The target is a type II toxin-antitoxin system VapC family toxin from Bacteroidota.

Target sequence: MSGNKLLVDTNILIYFLKGESTVVEFLKDKEIFISFITELELLVFPTNNISEETLIKSLIANCRIIQYNEEIKKLTIEIRRNTKVKLPDSIVAATSIFLSIPLVSADKGFSRLKLGNTLIMDLG

Starting nanobody, numbered sequentially along the chain: DVQLQASGGGSVQAGGSLRLSCVASQNIFKDYVVGWYRQVPGSQRERVALILYDLILYAGSVEGRFTISRDNAKNSIYLQMNNLKPEDSAVYYCRAQSSDDYWGQGTQVTVSS

The predicted pose of the binder on its target:
């Protein structure tokens, strides 16, 4: 099945940009997907200079961005109605289910969500 | 650990019906994304139907012909397949997904014209 395809959240990509070795090695040679929400969160992330902004844009350009669609909408609503997961995270979880690929996150809130195939990284 | 046992496949003429069953070793209706997938040799598995809580989704190619259901007392999910077409021929797999990902062994469906 899709063994080298991963959906990643914003925090994982921020760790990647900071050079966290565990994240860099884990994402190596993977096809990286992100939600539209993750793209937005990255683009509004505060930066100190044009070099950091350029790195963020370059990272996004190397990801497959998944737009909101009718199935993701239905899944998001169902997750939000049946869990404590906030709406943006519900969209990310719904996107992982829609794509049938693992979600990689450092958010412990996702570790308590028993939906989809979620890989939680403990990065301190 | 969840073990899934799929059954009910077979050969049928176009226009016929089959009912697939998948029995789980433990309760799979709460906190699991459950569904049926199918695979033709040389292709990736494709999702046919999915249940998440009260939400049911179907692939467009089977909507109106297939019905997924769940019987919590029997730890089972089912796929009622009506008006079968030759393009529905595949190995059908049940899946239960939470923090871990469990698959049944598959059951062959063959639809002859």
């Amino acid at each position: 099945m899709s063994g080298n395809k991963l959906l990643v959240d914003t925090n994982i990509l921020i760790y990647f940009l900071k050079g966290e070795s565990t994240v860099v090695e884990f994402l190596k040679d993977k096809e990286i997907f992100i939600s539209f929400i993750t793209e937005l969160e990255l683009l509004v992330f505060p930066t100190n200079n044009i070099s950091e902004e350029t790195l963020i844009k370059s990272l996004i350009a190397n990801c497959r961005i998944i737009q909101y669609n009718e199935e993701i909408k239905k899944l998001t609503i169902e997750i939000r109605r049946n869990t404590k997961v906030k709406l943006p995270d519900s969209i990310v979880a719904a996107t992982s289910i829609f794509l049938s690929i693992p979600l990689v996150s450092a958010d412990k809130g996702f570790s308590r969500l028993k939906l989809g195939n979620t890989l939680i990284m403990d990065l301190g | 650990d969840v073990q899934l046992q799929a059954s009910g496949g077979g050969s049928v003429q176009a226009g016929g019906s089959l009912r697939l069953s998948c029995v789980a070793s433990q309760n799979i209706f709460k906190d699991y994304v459950v569904g049926w997938y199918r695979q033709v040799p040389g292709s990736q598995r494709e999702r046919v139907a999915l249940i998440l809580y009260d939400l049911i989704l179907y692939a467009g190619s089977v909507e109106g012909r297939f019905t997924i259901s769940r019987d919590n007392a029997k730890n089972s999910i089912y796929l009622q397949m009506n008006n079968l077409k030759p393009e529905d021929s595949a190995v059908y797999y049940c899946r239960a997904q939470s923090s871990d990902d469990y698959w049944g062994q598959g059951t062959q469906v063959t639809v002859s014209s």

All structures and binding outcomes here are computer predictions, not measurements.

Trial 1 is Y32L+L50D+D54N, a variant predicted to be a weaker binder than the starting design, our initial template. Binder L50 grazes target L75 and I97, whereas aspartate finds no lasting partner. Position 32 shifts from target L115 to K114, and N54 keeps the backbone hydrogen bond to target E78. A charge beside hydrophobic residues could be the cost, but the swaps can't be separated.

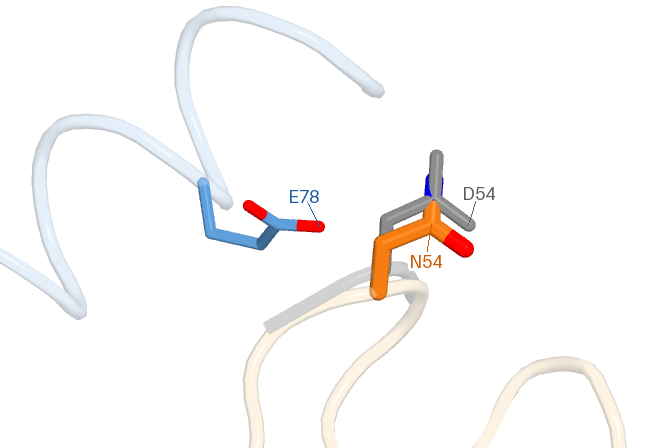
D54N beside target E78, with the old side chain gray, the new one orange and the target blue. In every panel, a dashed line is a polar contact in that particular model; a bond that most other predictions lack is treated as absent in the text.

Trial 2 is D31S, and predicted binding goes down. Aspartate brushes target K114 and L115, while serine reaches only K114. Binder S99 gains a backbone hydrogen bond with target G116, but binder L52 loses its packing against target L115, which may matter more.

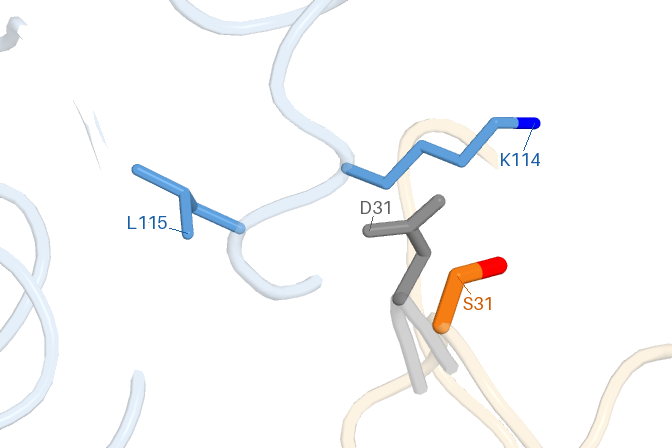
D31S with target K114 and L115.

As a result of L52I+L55V+R95K in trial 3, a great deal of predicted affinity is lost. In the template, L52 sits against target E78, I79 and L115, L55 covers target K74, L75 and E78, and R95 just reaches target S100. The variant cannot be placed reliably. Side chains that branch next to the backbone may fit this helix poorly, though no swap is tested alone.

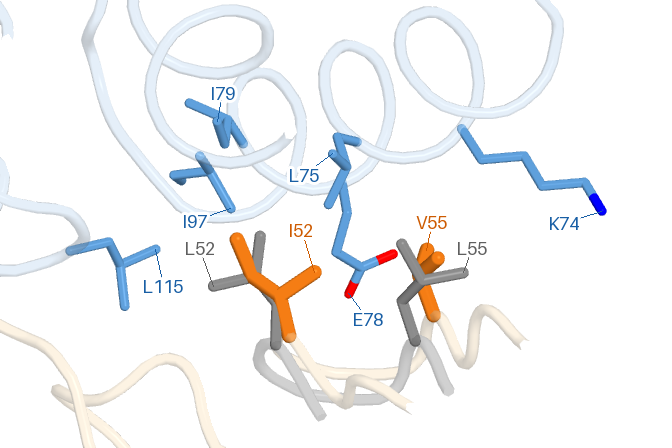
L52I+L55V with target K74, L75, E78, I79, I97 and L115.

If the template takes Y32W+L57Y+D101E, as in trial 4, it is expected to bind much less strongly. Binder L57 rests on target L75, while Y32 and D101 only skim target L115 and N117, respectively. Every replacement is larger, so crowding is possible, but there is no dependable complex to check.

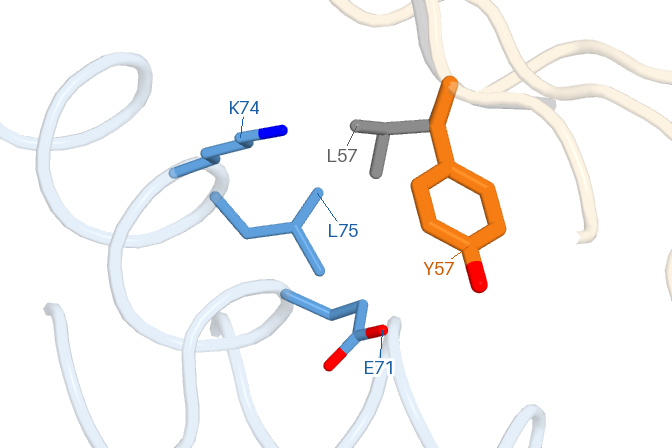
L57Y with target E71, K74 and L75.

As for V33Y in trial 5, the nanobody ends up binding far worse in the prediction. Its valine makes a hydrophobic contact with target I97, and with tyrosine no convincing arrangement emerges. The space is probably too tight for a ring.

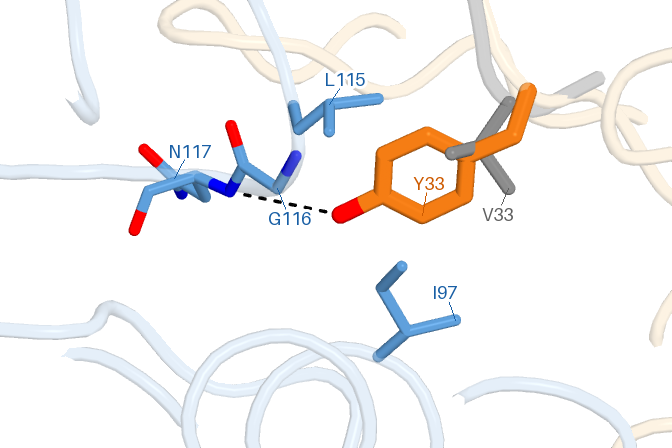
V33Y with target I97, L115, G116 and N117.

The D54E variant of trial 6 is predicted to be a weaker binder than the template. Binder D54 makes a backbone hydrogen bond to target E78, with their negative charges close together. Glutamate keeps the bond and avoids that close approach, so the contacts don't explain the drop.

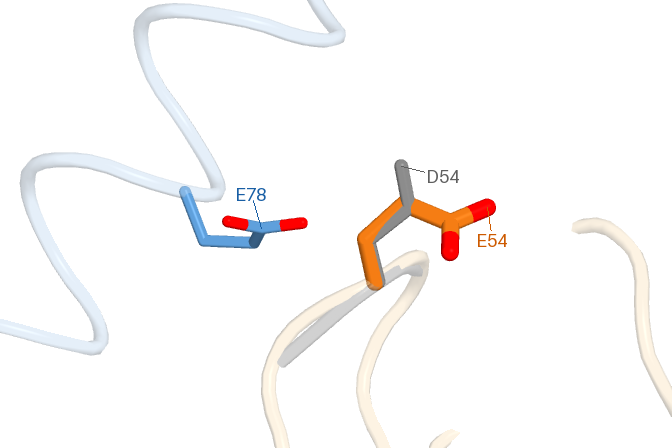
D54E with target E78.

Trial 7 is D31E+S99G+D100G, and predicted binding goes up. Where binder S99 made only glancing contacts, G99 hydrogen bonds backbone to backbone with target K114 and G116. Binder S98 also bonds to the K114 backbone, D101 settles against target N117, and G100 now brushes target G116 and N117. Position 31 keeps its light contacts, while binder Y53 loses its packing with target L115. Glycine's flexibility plausibly lets CDR3 lie closer along this target loop, although the credit belongs to the set. All three swaps enter the template.

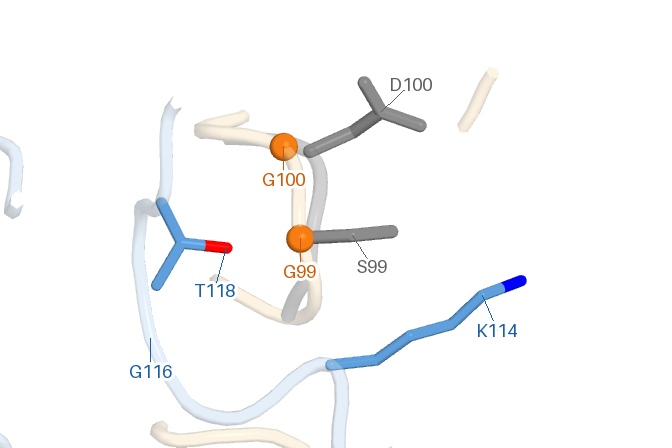
S99G+D100G with target K114, G116 and T118.

With R95S in trial 8, predicted affinity is neither clearly gained nor lost. Serine gives up the arginine's hydrogen bond to target S100, and binder G99 loses its bond with target K114, but binder Y53 regains target L115. These changes may offset each other. The template keeps R95.

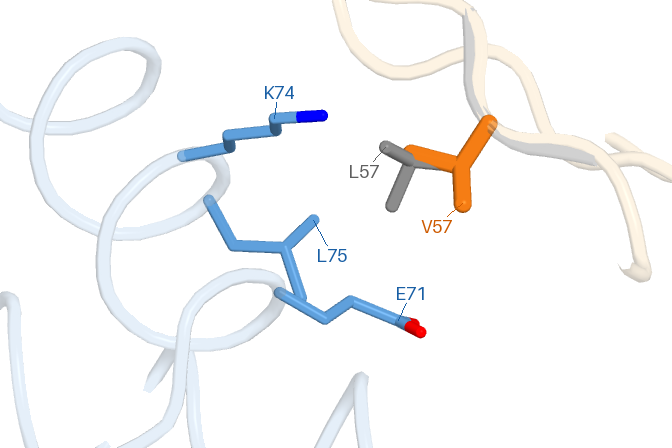
R95S with target S100.

Given L57V in trial 9, the nanobody is expected to bind less strongly. In the current template, L57 spans target E71 and L75. Valine keeps only E71, apparently being too short to reach the hydrophobic partner.

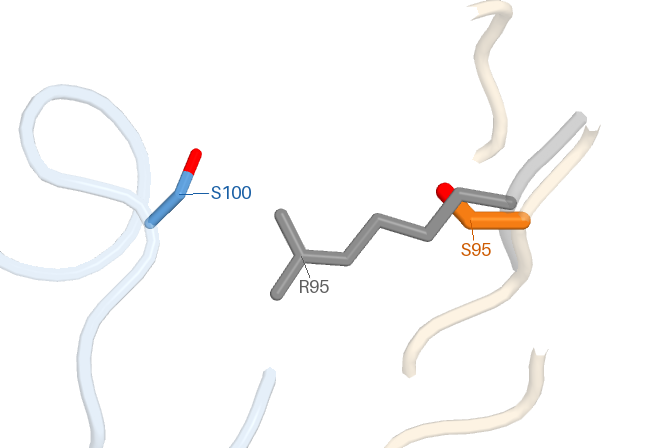
L57V with target E71, K74 and L75.

As for L57N in trial 10, modelled binding ends up far worse. The leucine's packing against target E71 and L75 gives way to an uncertain placement of the whole binder. Asparagine is about leucine's size but polar, which suggests that this position needs a hydrophobic surface as well as reach.

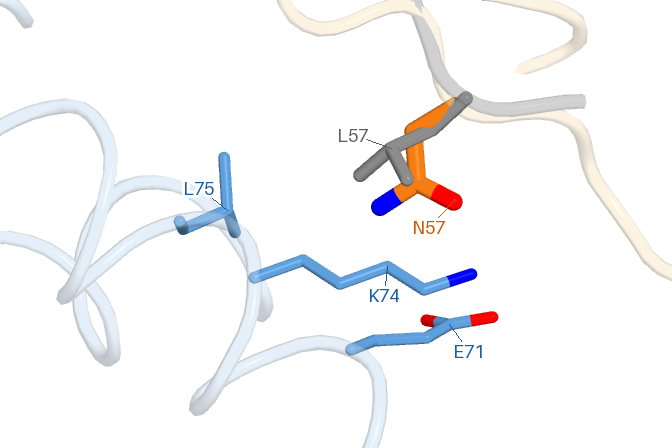
L57N with target E71, K74 and L75.

Trial 11's L52E variant is predicted to be a much weaker binder than the template. Binder L52 lies against target E78, I79 and L115, and the variant has no trustworthy bound structure. Glutamate would presumably bury a charge among hydrophobic side chains, right beside another acid.

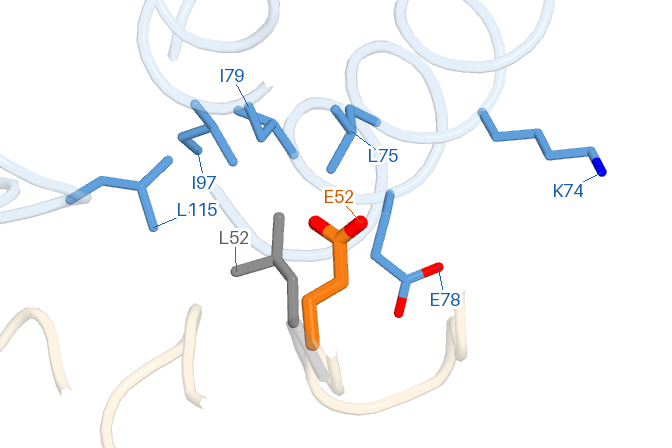
L52E laid onto the earlier design's pose, with target K74, L75, E78, I79, I97 and L115.

Trial 12 is F29L+E31D+L57P, and predicted binding falls sharply. Binder F29 has no persistent target contact, E31 only grazes target K114 and L115, and L57 leans on target E71 and L75. The new contacts can't be read with confidence. Proline is a reasonable suspect, since it removes the leucine and constrains the backbone, but the other swaps may contribute.

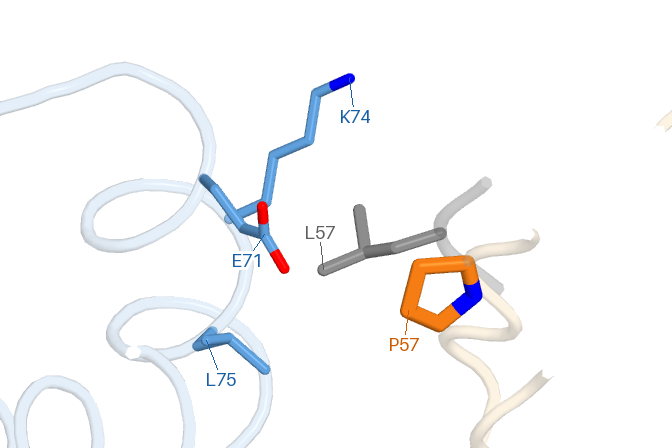
L57P with target E71, K74 and L75.

As a result of L52F in trial 13, predicted affinity is gained. Phenylalanine keeps the leucine's contacts with target E78, I79 and L115 and adds target I97. The larger ring seems to fill this mostly hydrophobic patch more completely. F52 joins the template.

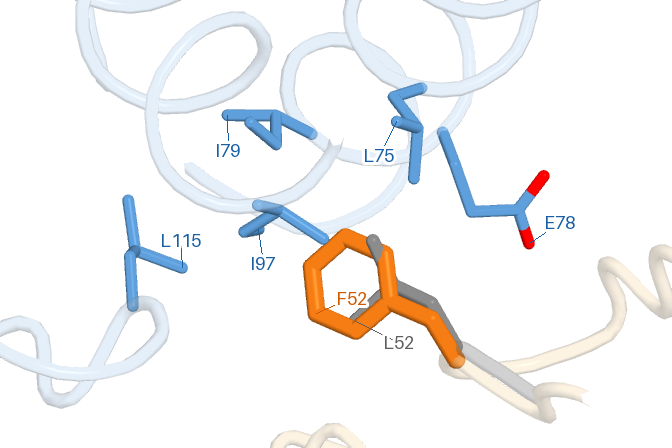
L52F with target L75, E78, I79, I97 and L115.

If the template takes Y53L, as in trial 14, it is expected to bind far less strongly. The tyrosine lies against target E78 and N82, while the leucine variant finds no well-defined position. A broad ring with a polar tip probably suits this polar stretch of helix better than a purely aliphatic group.

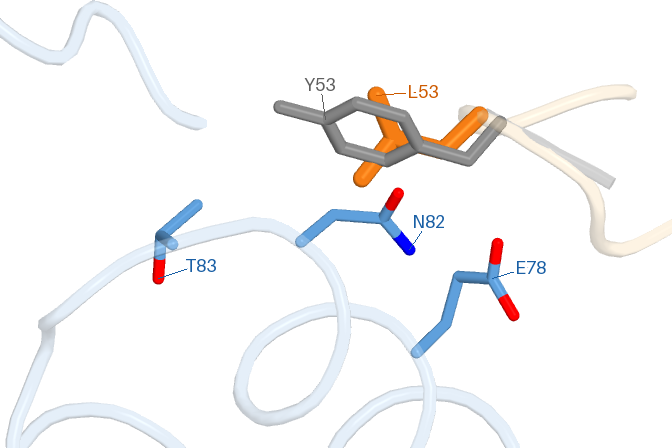
Y53L with target E78, N82 and T83.

As for L50Y in trial 15, the nanobody ends up with better predicted binding. Leucine only brushes target I97, but tyrosine presses against target E71 and L75 and hydrogen bonds to E71. Binder F52 also picks up target L75, and R95 bonds to the backbone of target S100. Tyrosine appears to suit this mixed surface by supplying both a ring and a hydroxyl. Y50 is carried forward.

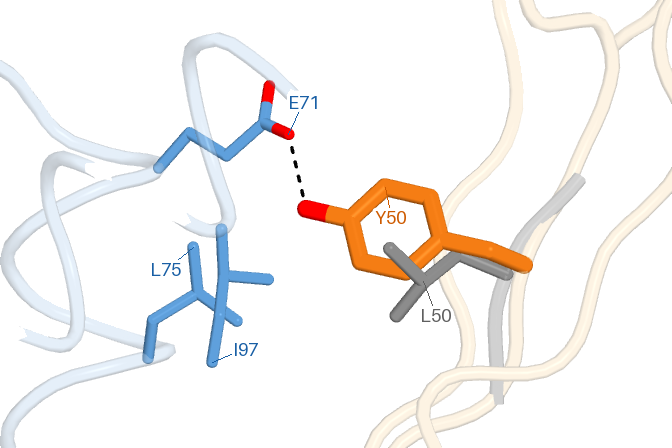
L50Y with target E71, L75 and I97.

The Y50R+R95P+S98G variant of trial 16 is predicted to be a much weaker binder than the template. Binder R50 trades the tyrosine's packing for a salt bridge with target E71 and hydrogen bonds to target S100 and the I97 backbone. P95 loses target S100, and position 98 switches its bond from target K114 to N117. Meanwhile, binder R47 loses its bond to target I97, and G99 its backbone pairing with target G116 and T118. The new polar contacts apparently can't repay these losses, though no single swap can be blamed.

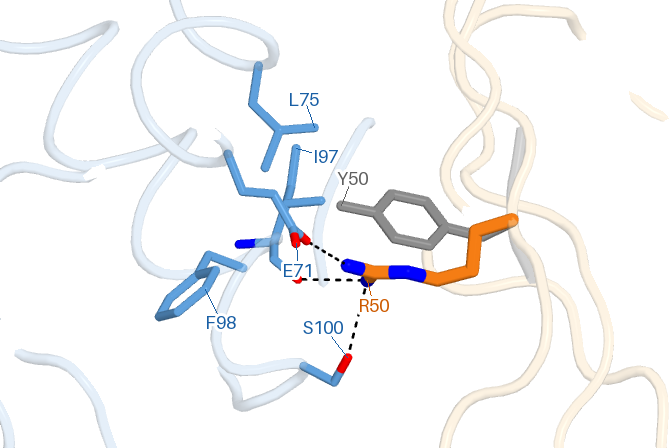
Y50R with target E71, L75, I97, F98 and S100.

The best design overall is D31E+L50Y+L52F+S99G+D100G, predicted to bind far better than the start.

Final sequence: DVQLQASGGGSVQAGGSLRLSCVASQNIFKEYVVGWYRQVPGSQRERVAYIFYDLILYAGSVEGRFTISRDNAKNSIYLQMNNLKPEDSAVYYCRAQSGGDYWGQGTQVTVSS

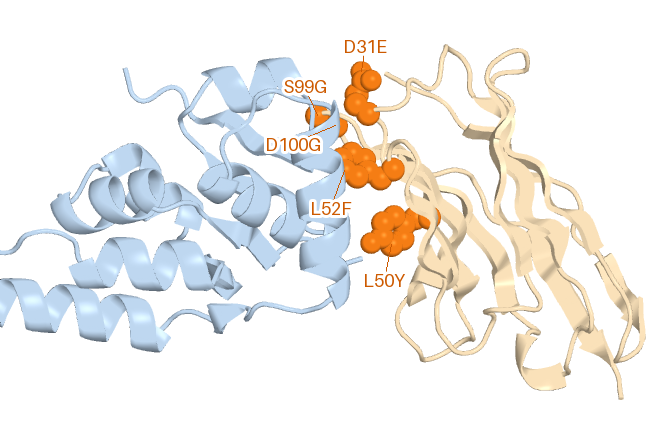
The final complex, with the target pale blue, the binder pale orange and side chains that differ from the start as orange spheres.

Against this target, the predictions favor a hydrophobic, aromatic CDR2 along the helix bearing target E71, L75, E78 and I79. On the binder, that means phenylalanine at 52 reaching target I97 and L115, tyrosine at 50 bonding to target E71, and tyrosine at 53 against target E78 and N82. Leucine is preferred at 57 and, on less direct evidence, at 55, with a compact valine at 33.

They also favor a flexible CDR3 whose G99 pairs with the target backbone at K114, G116 and T118, although the glycines are only tested together with D31E. Binder Y37 and R47, never swapped, hydrogen bond to target S100, and R47 adds a salt bridge with target E71. The predictions argue against a bulky ring at binder position 33, an acid at 52, leucine at 53, a shorter or polar residue at 57, and even the mild-looking D31S and D54E.